The starting design was a nanobody set against a galectin from Dreissena polymorpha. Its CDR1 and CDR2 gathered around an exposed target tryptophan and nearby strands, while CDR3 lay along a neighbouring loop.

Target sequence: MATVATYPPTPFIYNMGSIYKGKTIFISGFIPPNADRFNVNFESKPWGPDIAFHCDFRVNQNVIVLNSFANNAWGTEERVTKDFPLKPKDFFEMTIRVEKDGFKVSVNNNCHLHYNHRMKPLSQFTHLRIDGSVIIKKVRHQ

Starting nanobody: QVQLVESGGGLVQAGGSLRLSCAASGSNLGYYRQGWYRQAPGKQRELVAAISEFGGTAYADSVKGRFTLSRDNAKNTVYLQMNSLKPEDTAVYYCNVRGPGNYWGQGTQVTVSS

Predicted structure:
């Protein structure tokens, strides 16, 4: 398990190496007052173009919007509205695990979503990107 | 659909400056990820500078301190100010916008002579 960064600014872009089944990302942070949204992406290169997993936490709307970007287009959005796990002025701990059939996101030790893989091979996606209305405390991976 | 027109390239002596412009039509750039990439002969296209949909910027290590990306939302235009140019900066420079799709300009040649 390796610590990637402590208190990095956004946009945070990190070459974590190819993703694979069992890869796990740990993010701790703080939601600033008046936050609108932030996202966590697994991307093919710094700044895209392809995005295996776009996880957009719309804090001001209490919705998580999930998608992928391939072939110069976004796919169909998946929206998760039940039990939105983040609120302004709160700390959070988030885990993102790459599973055989998809990505699993847990916030504060609860599972909140699963997103089926749309893009293969997973090995083409090497970069973690975190950007938007979030203060990142620590990023780790294993 | 977004259309991108680059301008400002040309021939310049080492140590000189150029300003590249990328004007967009069909969409407001301020809501999209935007950037400049370059490609030298025989090399892969590489990111030079980018601005996120949230306004944060990033630069390639080879250009930090010399190049500045800026955005004028009123003119729907992004700029790349290139100072202290080196022969190694010689390349075709491409504007990129990622919004509803992924859009590229045709490129503009920058040639830095020693």
């Amino acid at each position: 398990m390796a610590t990637v960064a402590t208190y990095p600014p956004t946009p945070f872009i990190y070459n974590m190496g190819s993703i694979y089944k069992g890869k796990t990302i740990f993010i701790s942070g703080f939601i600033p007052p008046n936050a609108d949204r932030f996202n966590v992406n697994f991307e093919s290169k710094p700044w895209g173009p392809d995005i295996a997993f776009h996880c957009d936490f719309r804090v001001n709307q209490n919705v998580i919007v999930l998608n992928s970007f391939a072939n110069n287009a976004w796919g169909t959005e998946e929206r998760v509205t039940k039990d939105f796990p983040l609120k302004p002025k709160d700390f959070f701990e988030m885990t993102i695990r790459v599973e055989k059939d998809g990505f699993k996101v847990s916030v504060n030790n609860n599972c909140h979503l699963h997103y089926n893989h749309r893009m293969k091979p997973l090995s083409q996606f090497t970069h973690l990107r975190i950007d938007g209305s979030v203060i990142i405390k620590k990023v780790r991976h294993q | 659909q977004v259309q991108l027109v680059e301008s400002g390239g040309g021939l310049v002596q080492a140590g000189g400056s150029l300003r590249l412009s990328c004007a967009a039509s069909g969409s407001n750039l301020g809501y999209y990820r935007q950037g400049w990439y370059r490609q030298a002969p025989g090399k892969q296209r590489e990111l030079v500078a980018a601005i996120s949909e949230f306004g944060g910027t990033a630069y390639a290590d080879s250009v930090k301190g010399r190049f500045t990306l800026s955005r004028d939302n009123a003119k729907n235009t992004v700029y790349l100010q290139m100072n202290s140019l080196k022969p190694e900066d010689t390349a075709v420079y491409y504007c990129n916008v990622r919004g509803p799709g992924n859009y590229w300009g045709q490129g503009t040649q920058v040639t830095v002579s020693s």

All structures and binding outcomes here were computed by prediction, and none was measured at the bench. Numbering runs sequentially along each chain rather than by an antibody scheme, and every edit was to the binder.

Binder Arg33, Leu47, Ala50, Ser52 and Ala58 surrounded target Trp47. Binder Glu53 and Phe54 met the charged strand surface, and Arg98, Gly99 and Asn102 reached target Pro49, Phe69, Asn72 and Trp74. This design was the first parent sequence.

Round 1 tried Arg98→Glu/Pro100→Gly in CDR3. Arg98 had hydrogen-bonded to the backbone of target Pro49 and rested on Phe69, while Pro100 only grazed the target. The variant was far inferior by the score and had no reliable pose. Charge reversal or a looser loop could have been responsible.

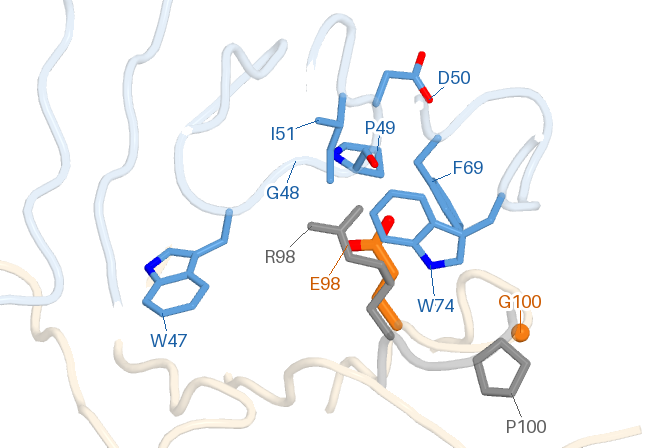
Arg98→Glu/Pro100→Gly near target Pro49, Phe69 and Trp74, with old side chains gray, new ones orange and target residues blue. Each close-up shows one of several predicted models, with close polar atoms joined by dashes; the discussion ignores those that don't recur across predictions.

In round 2, Gly99→Lys altered a CDR3 residue whose backbone hydrogen-bonded to target Trp74. The score rated it inferior. Lys99 held no lasting contact, and binder Glu53 lost its salt bridge to target Arg129. The loop, as it then stood, may have accommodated a side chain poorly.

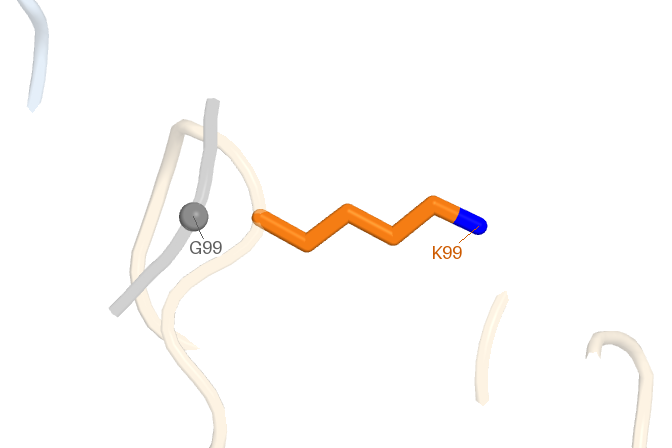
Gly99→Lys, with no target residue near enough to draw.

Round 3 combined Ala58→Phe/Asn102→Asp. Ala58 in CDR2 had touched target Trp47, and Asn102 had lain against Phe69 and Asn72, hydrogen-bonding to the latter. Superior by the score, this became the parent sequence. Phe58 spanned target Ile13, Pro46 and Trp47, while Asp102 kept Phe69 and made a backbone hydrogen bond to Asn72. Wider hydrophobic coverage plausibly outweighed the loss of Glu53's bridge to target Arg129, though neither edit was tested alone.

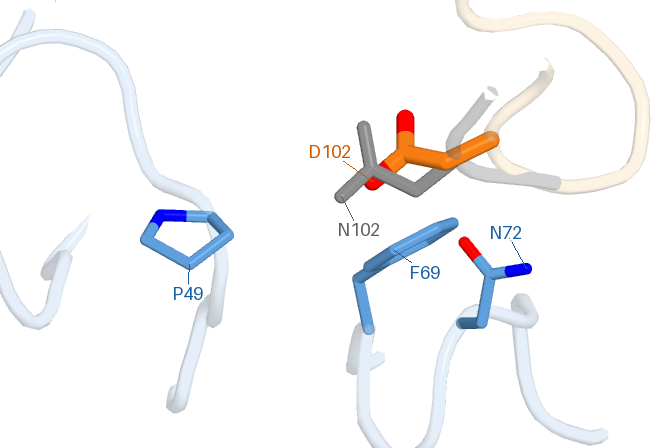
Asn102→Asp beside target Pro49, Phe69 and Asn72.

Round 4 made Ser52→Asp/Pro100→Ala. Ser52 had sat against target Trp47 and hydrogen-bonded to Asp131, whereas Pro100 made only glancing contact. The result was far inferior, with no dependable pose. A carboxylate facing target Asp131 would be expected to repel it, but the proline edit may also have contributed.

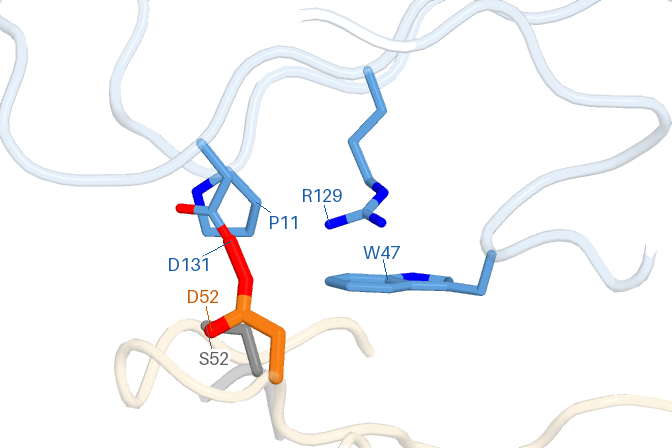
Ser52→Asp among target Trp47, Arg129 and Asp131.

Asp102→Pro, in round 5, replaced the residue touching target Phe69 and bonded through its backbone to Asn72. By the score it fell far below the parent sequence, and the model could not place it with confidence. Proline restricts the backbone and lacks an amide hydrogen, which may have disrupted this end of CDR3.

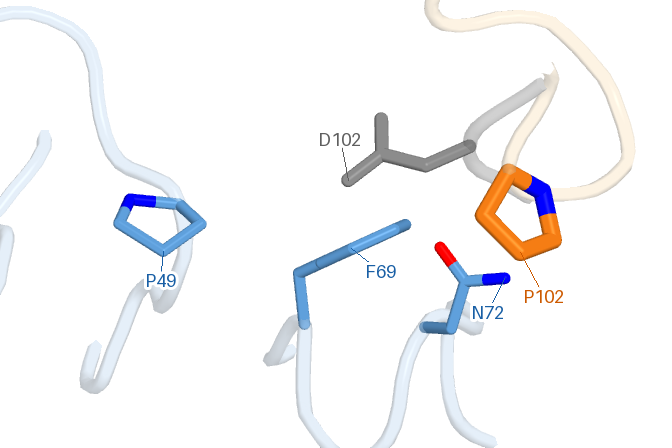
Asp102→Pro laid onto the earlier design's pose, near target Phe69 and Asn72.

Round 6 paired Phe54→Arg/Gly101→Leu. Phe54 had covered target Arg37, Asp131 and Gly132, while Gly101 skimmed Phe69, Asn72 and Ala73. The pair proved far inferior. Arg54 lost the Asp131 contact and brought positive charge beside target Arg37, and Leu101 rested on Ala73. Repulsion was a likely cause, although the edits were not separated.

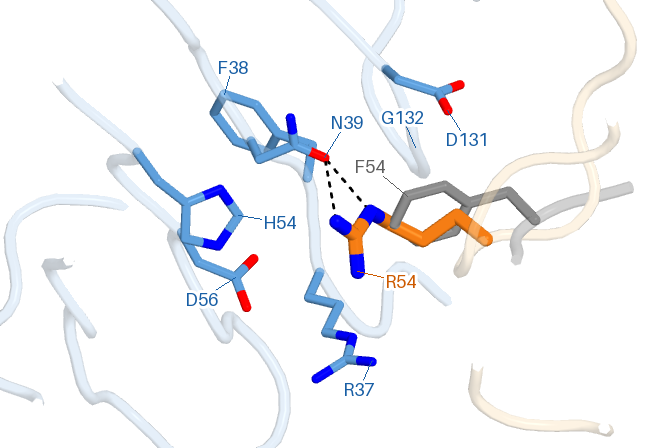
Phe54→Arg with target Arg37, Asp131 and Gly132.

Round 7 introduced Ala50→Ser/Arg98→Leu, where Ala50 had contacted target Trp47 and Arg98 had engaged Pro49 and Phe69. The score was far inferior, and no trustworthy pose emerged. Leucine cannot supply arginine's side-chain hydrogen bond, and serine may have suited the tryptophan ring less well.

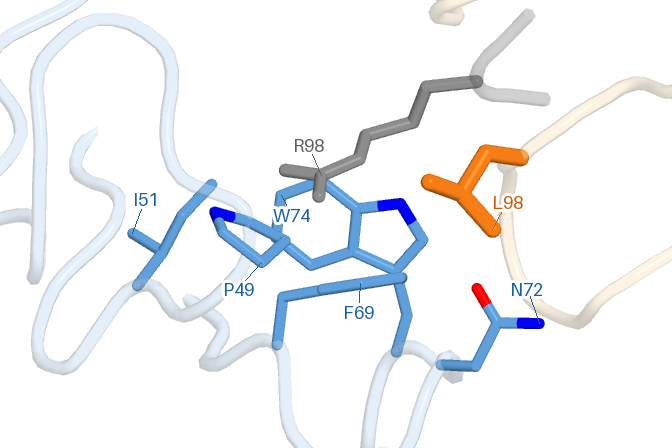
Arg98→Leu near target Pro49, Ile51 and Phe69.

Round 8 applied Glu53→Tyr/Gly56→Ala to CDR2. Glu53 by then formed a salt bridge with target Arg37, and Gly56 brushed Pro11. This variant also scored as far inferior, its placement uncertain. Losing the charge pair or crowding a glycine position might explain it.

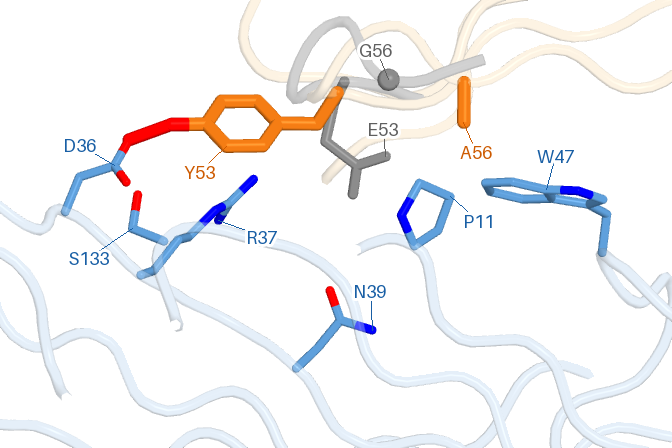
Glu53→Tyr/Gly56→Ala near target Pro11, Arg37 and Trp47.

In round 9, Thr57→Ser/Arg98→Ala changed a residue at the fringe of target Pro11 and the arginine spanning Pro49 and Phe69. It came out far inferior to the parent sequence. Ser57 stayed peripheral and Ala98 had no stable contact. Binder Arg33 settled against target Arg129, but Phe58 left target Trp47 and Asp102 left target Phe69, suggesting a wider shift.

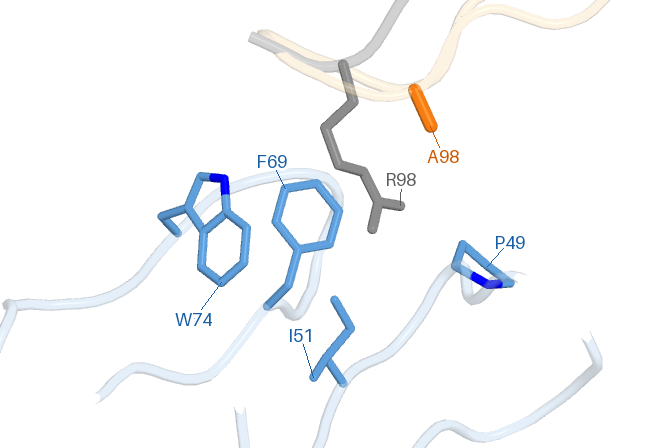
Arg98→Ala facing target Pro49, Phe69 and Trp74.

Round 10 tested Arg98→Ser alone, at the same Pro49 and Phe69 site. By the score, it was far inferior. Ser98 scarcely reached target Pro49, and Asp102 came off target Phe69. Binder Arg33 exchanged its hydrogen bond to the target Trp47 backbone for a salt bridge with Glu43. This isolated edit suggested that Arg98 anchored the interface.

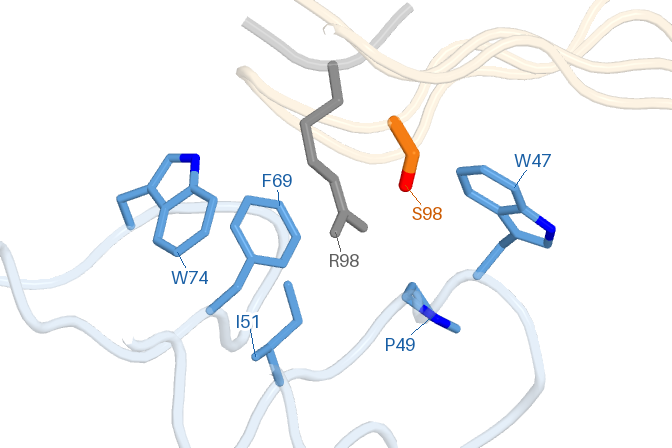
Arg98→Ser near target Trp47, Pro49 and Phe69.

Gly101→His, in round 11, added a ring where glycine had lightly touched target Phe69, Asn72 and Ala73. The score was essentially unchanged, and the parent sequence was kept. His101 leaned on target Ala73, so there appeared to be room here but little reward for that contact.

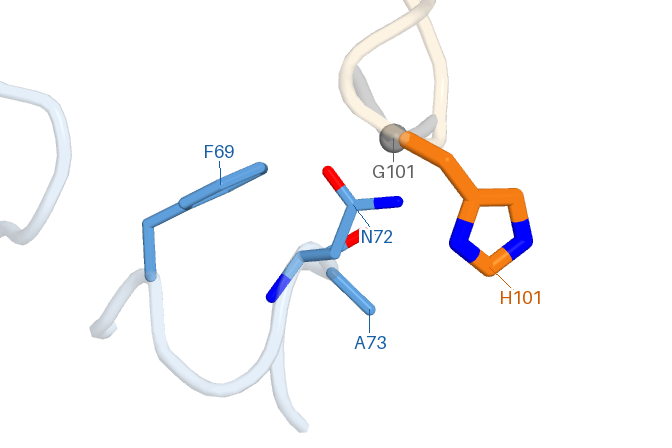
Gly101→His beside target Phe69, Asn72 and Ala73.

Round 12 made Ser52→Thr, at the serine between target Trp47 and Asp131. It was inferior by the score. Thr52 kept the hydrogen bond and added packing against target Pro11 and Asp131. These contacts did not explain the decline, though the site may have been tight for an extra methyl.

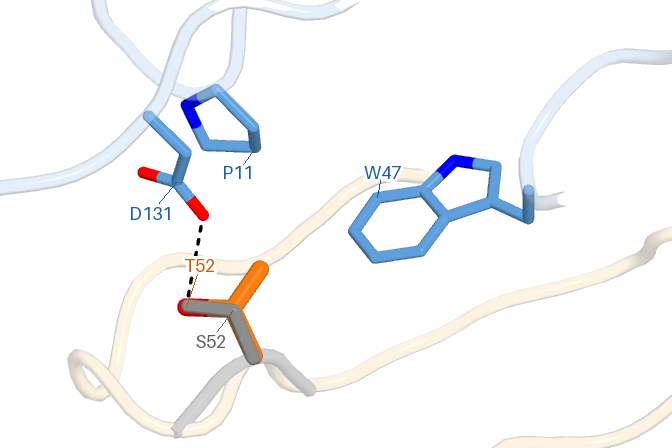
Ser52→Thr among target Pro11, Trp47 and Asp131.

Round 13 reversed a CDR1 charge with Arg33→Glu. Arg33 had lain on target Trp47 and hydrogen-bonded to its backbone, close to the positive Arg129. The score judged the edit superior, and it was carried forward. Glu33 still touched and hydrogen-bonded to target Trp47, and formed a salt bridge with Arg129. Turning repulsion into attraction probably outweighed the loss of Asp102's bond to target Asn72.

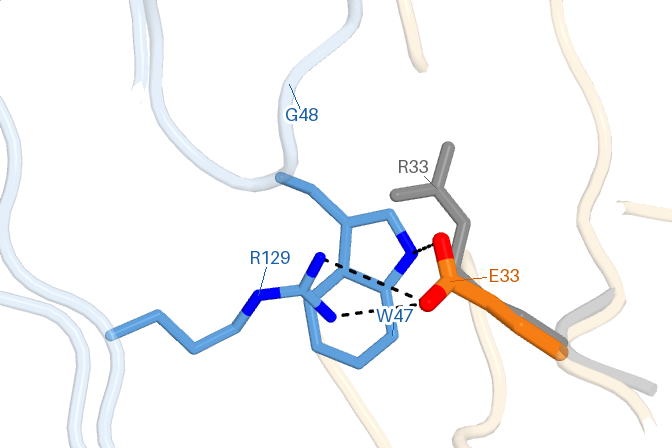
Arg33→Glu with target Trp47, Gly48 and Arg129.

Round 14 tried Phe54→Asn/Arg98→Met. Phe54 had lain across target Arg37, Asp131 and Gly132, and Arg98 had held Pro49 and Phe69, with Arg129 nearby. The outcome was far inferior, without a credible pose. Asparagine offers less packing surface, and methionine has length but no guanidinium, so either may have hurt.

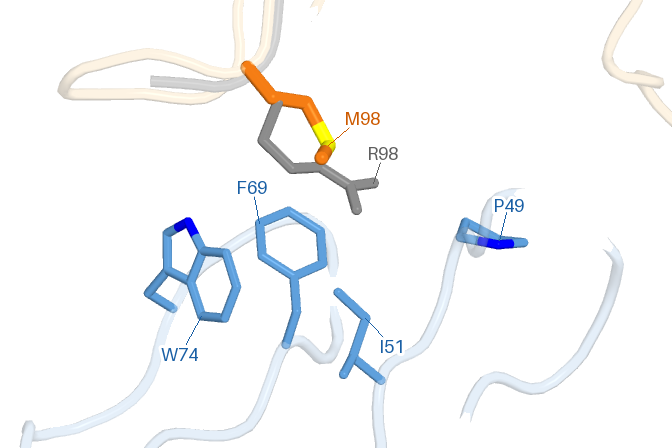
Arg98→Met laid onto the earlier design's pose, near target Pro49 and Phe69.

Round 15 joined Gly99→Lys/Pro100→Asp, at the backbone hydrogen bond to target Trp74 and the proline grazing that residue. The pair was superior by the score and became the parent sequence. Lys99 kept the bond, Asp100 lay lightly by target Ala73 and Trp74, and Asp102 regained its bond to target Asn72. Binder Glu53 also no longer sat near target Asp131. Replacing proline may have let the loop accept the lysine disfavored in round 2, but the parent sequence had changed too.

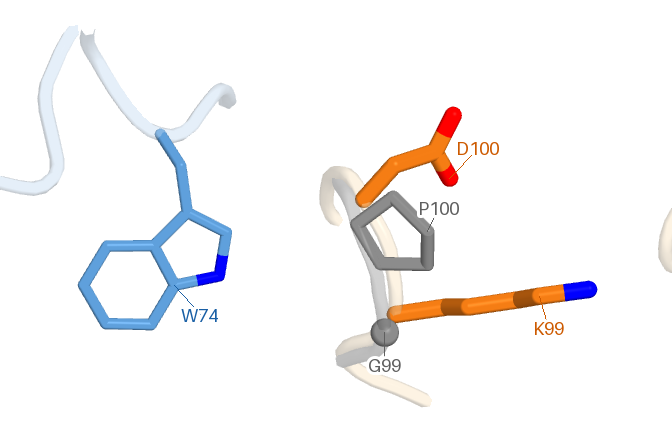
Gly99→Lys/Pro100→Asp beside target Trp74.

In round 16, Gly101→Arg changed the glycine skirting target Phe69, Asn72 and Ala73. It scored as superior and was retained. Arg101 rested on target Ala73, and Asp102 made a backbone-to-backbone hydrogen bond with target Asn72, while Arg98 lost its packing on target Pro49. Histidine had reached Ala73 without benefit, so a better loop conformation was a likelier reason than that contact.

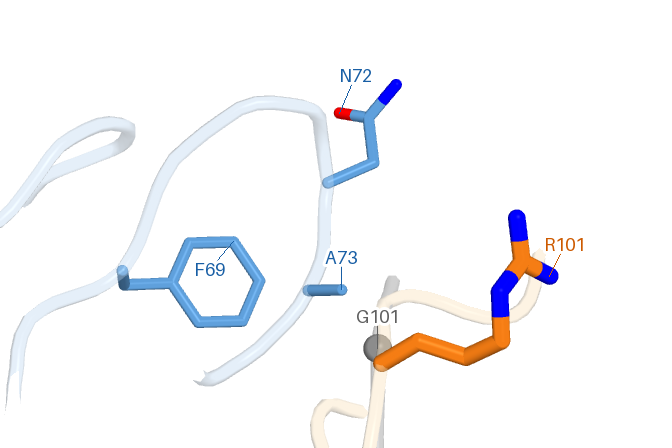
Gly101→Arg beside target Phe69, Asn72 and Ala73.

That variant was the best overall, far superior to the start by the score and with a confidently predicted interface. It carried Arg33→Glu/Ala58→Phe/Gly99→Lys/Pro100→Asp/Gly101→Arg/Asn102→Asp.

Final nanobody: QVQLVESGGGLVQAGGSLRLSCAASGSNLGYYEQGWYRQAPGKQRELVAAISEFGGTFYADSVKGRFTLSRDNAKNTVYLQMNSLKPEDTAVYYCNVRKDRDYWGQGTQVTVSS

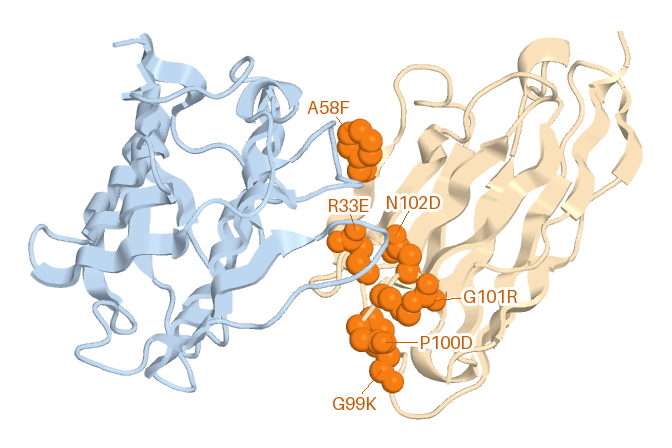
The whole final complex, with the target pale blue, the binder pale orange and side chains differing from the start as orange spheres.

The predictions favored enclosing target Trp47 with binder Leu47, Ala50, a small Ser52 bonded to target Asp131, and an aromatic residue at 58. They favored acids at binder positions 33 and 53, facing target Arg129 and Arg37, with Phe54 covering the adjacent surface. In CDR3 they favored Arg98 against target Pro49 and Phe69, followed by a loop whose backbone bonded to target Trp74 and Asn72, in the best design Lys99, Asp100, Arg101 and Asp102. They disfavored replacing Arg98, threonine at 52, proline at 102, and Lys99 introduced alone. Like charges facing target Arg129 also appeared best avoided, as did those facing Arg37 or Asp131, though the evidence for those two came from paired edits.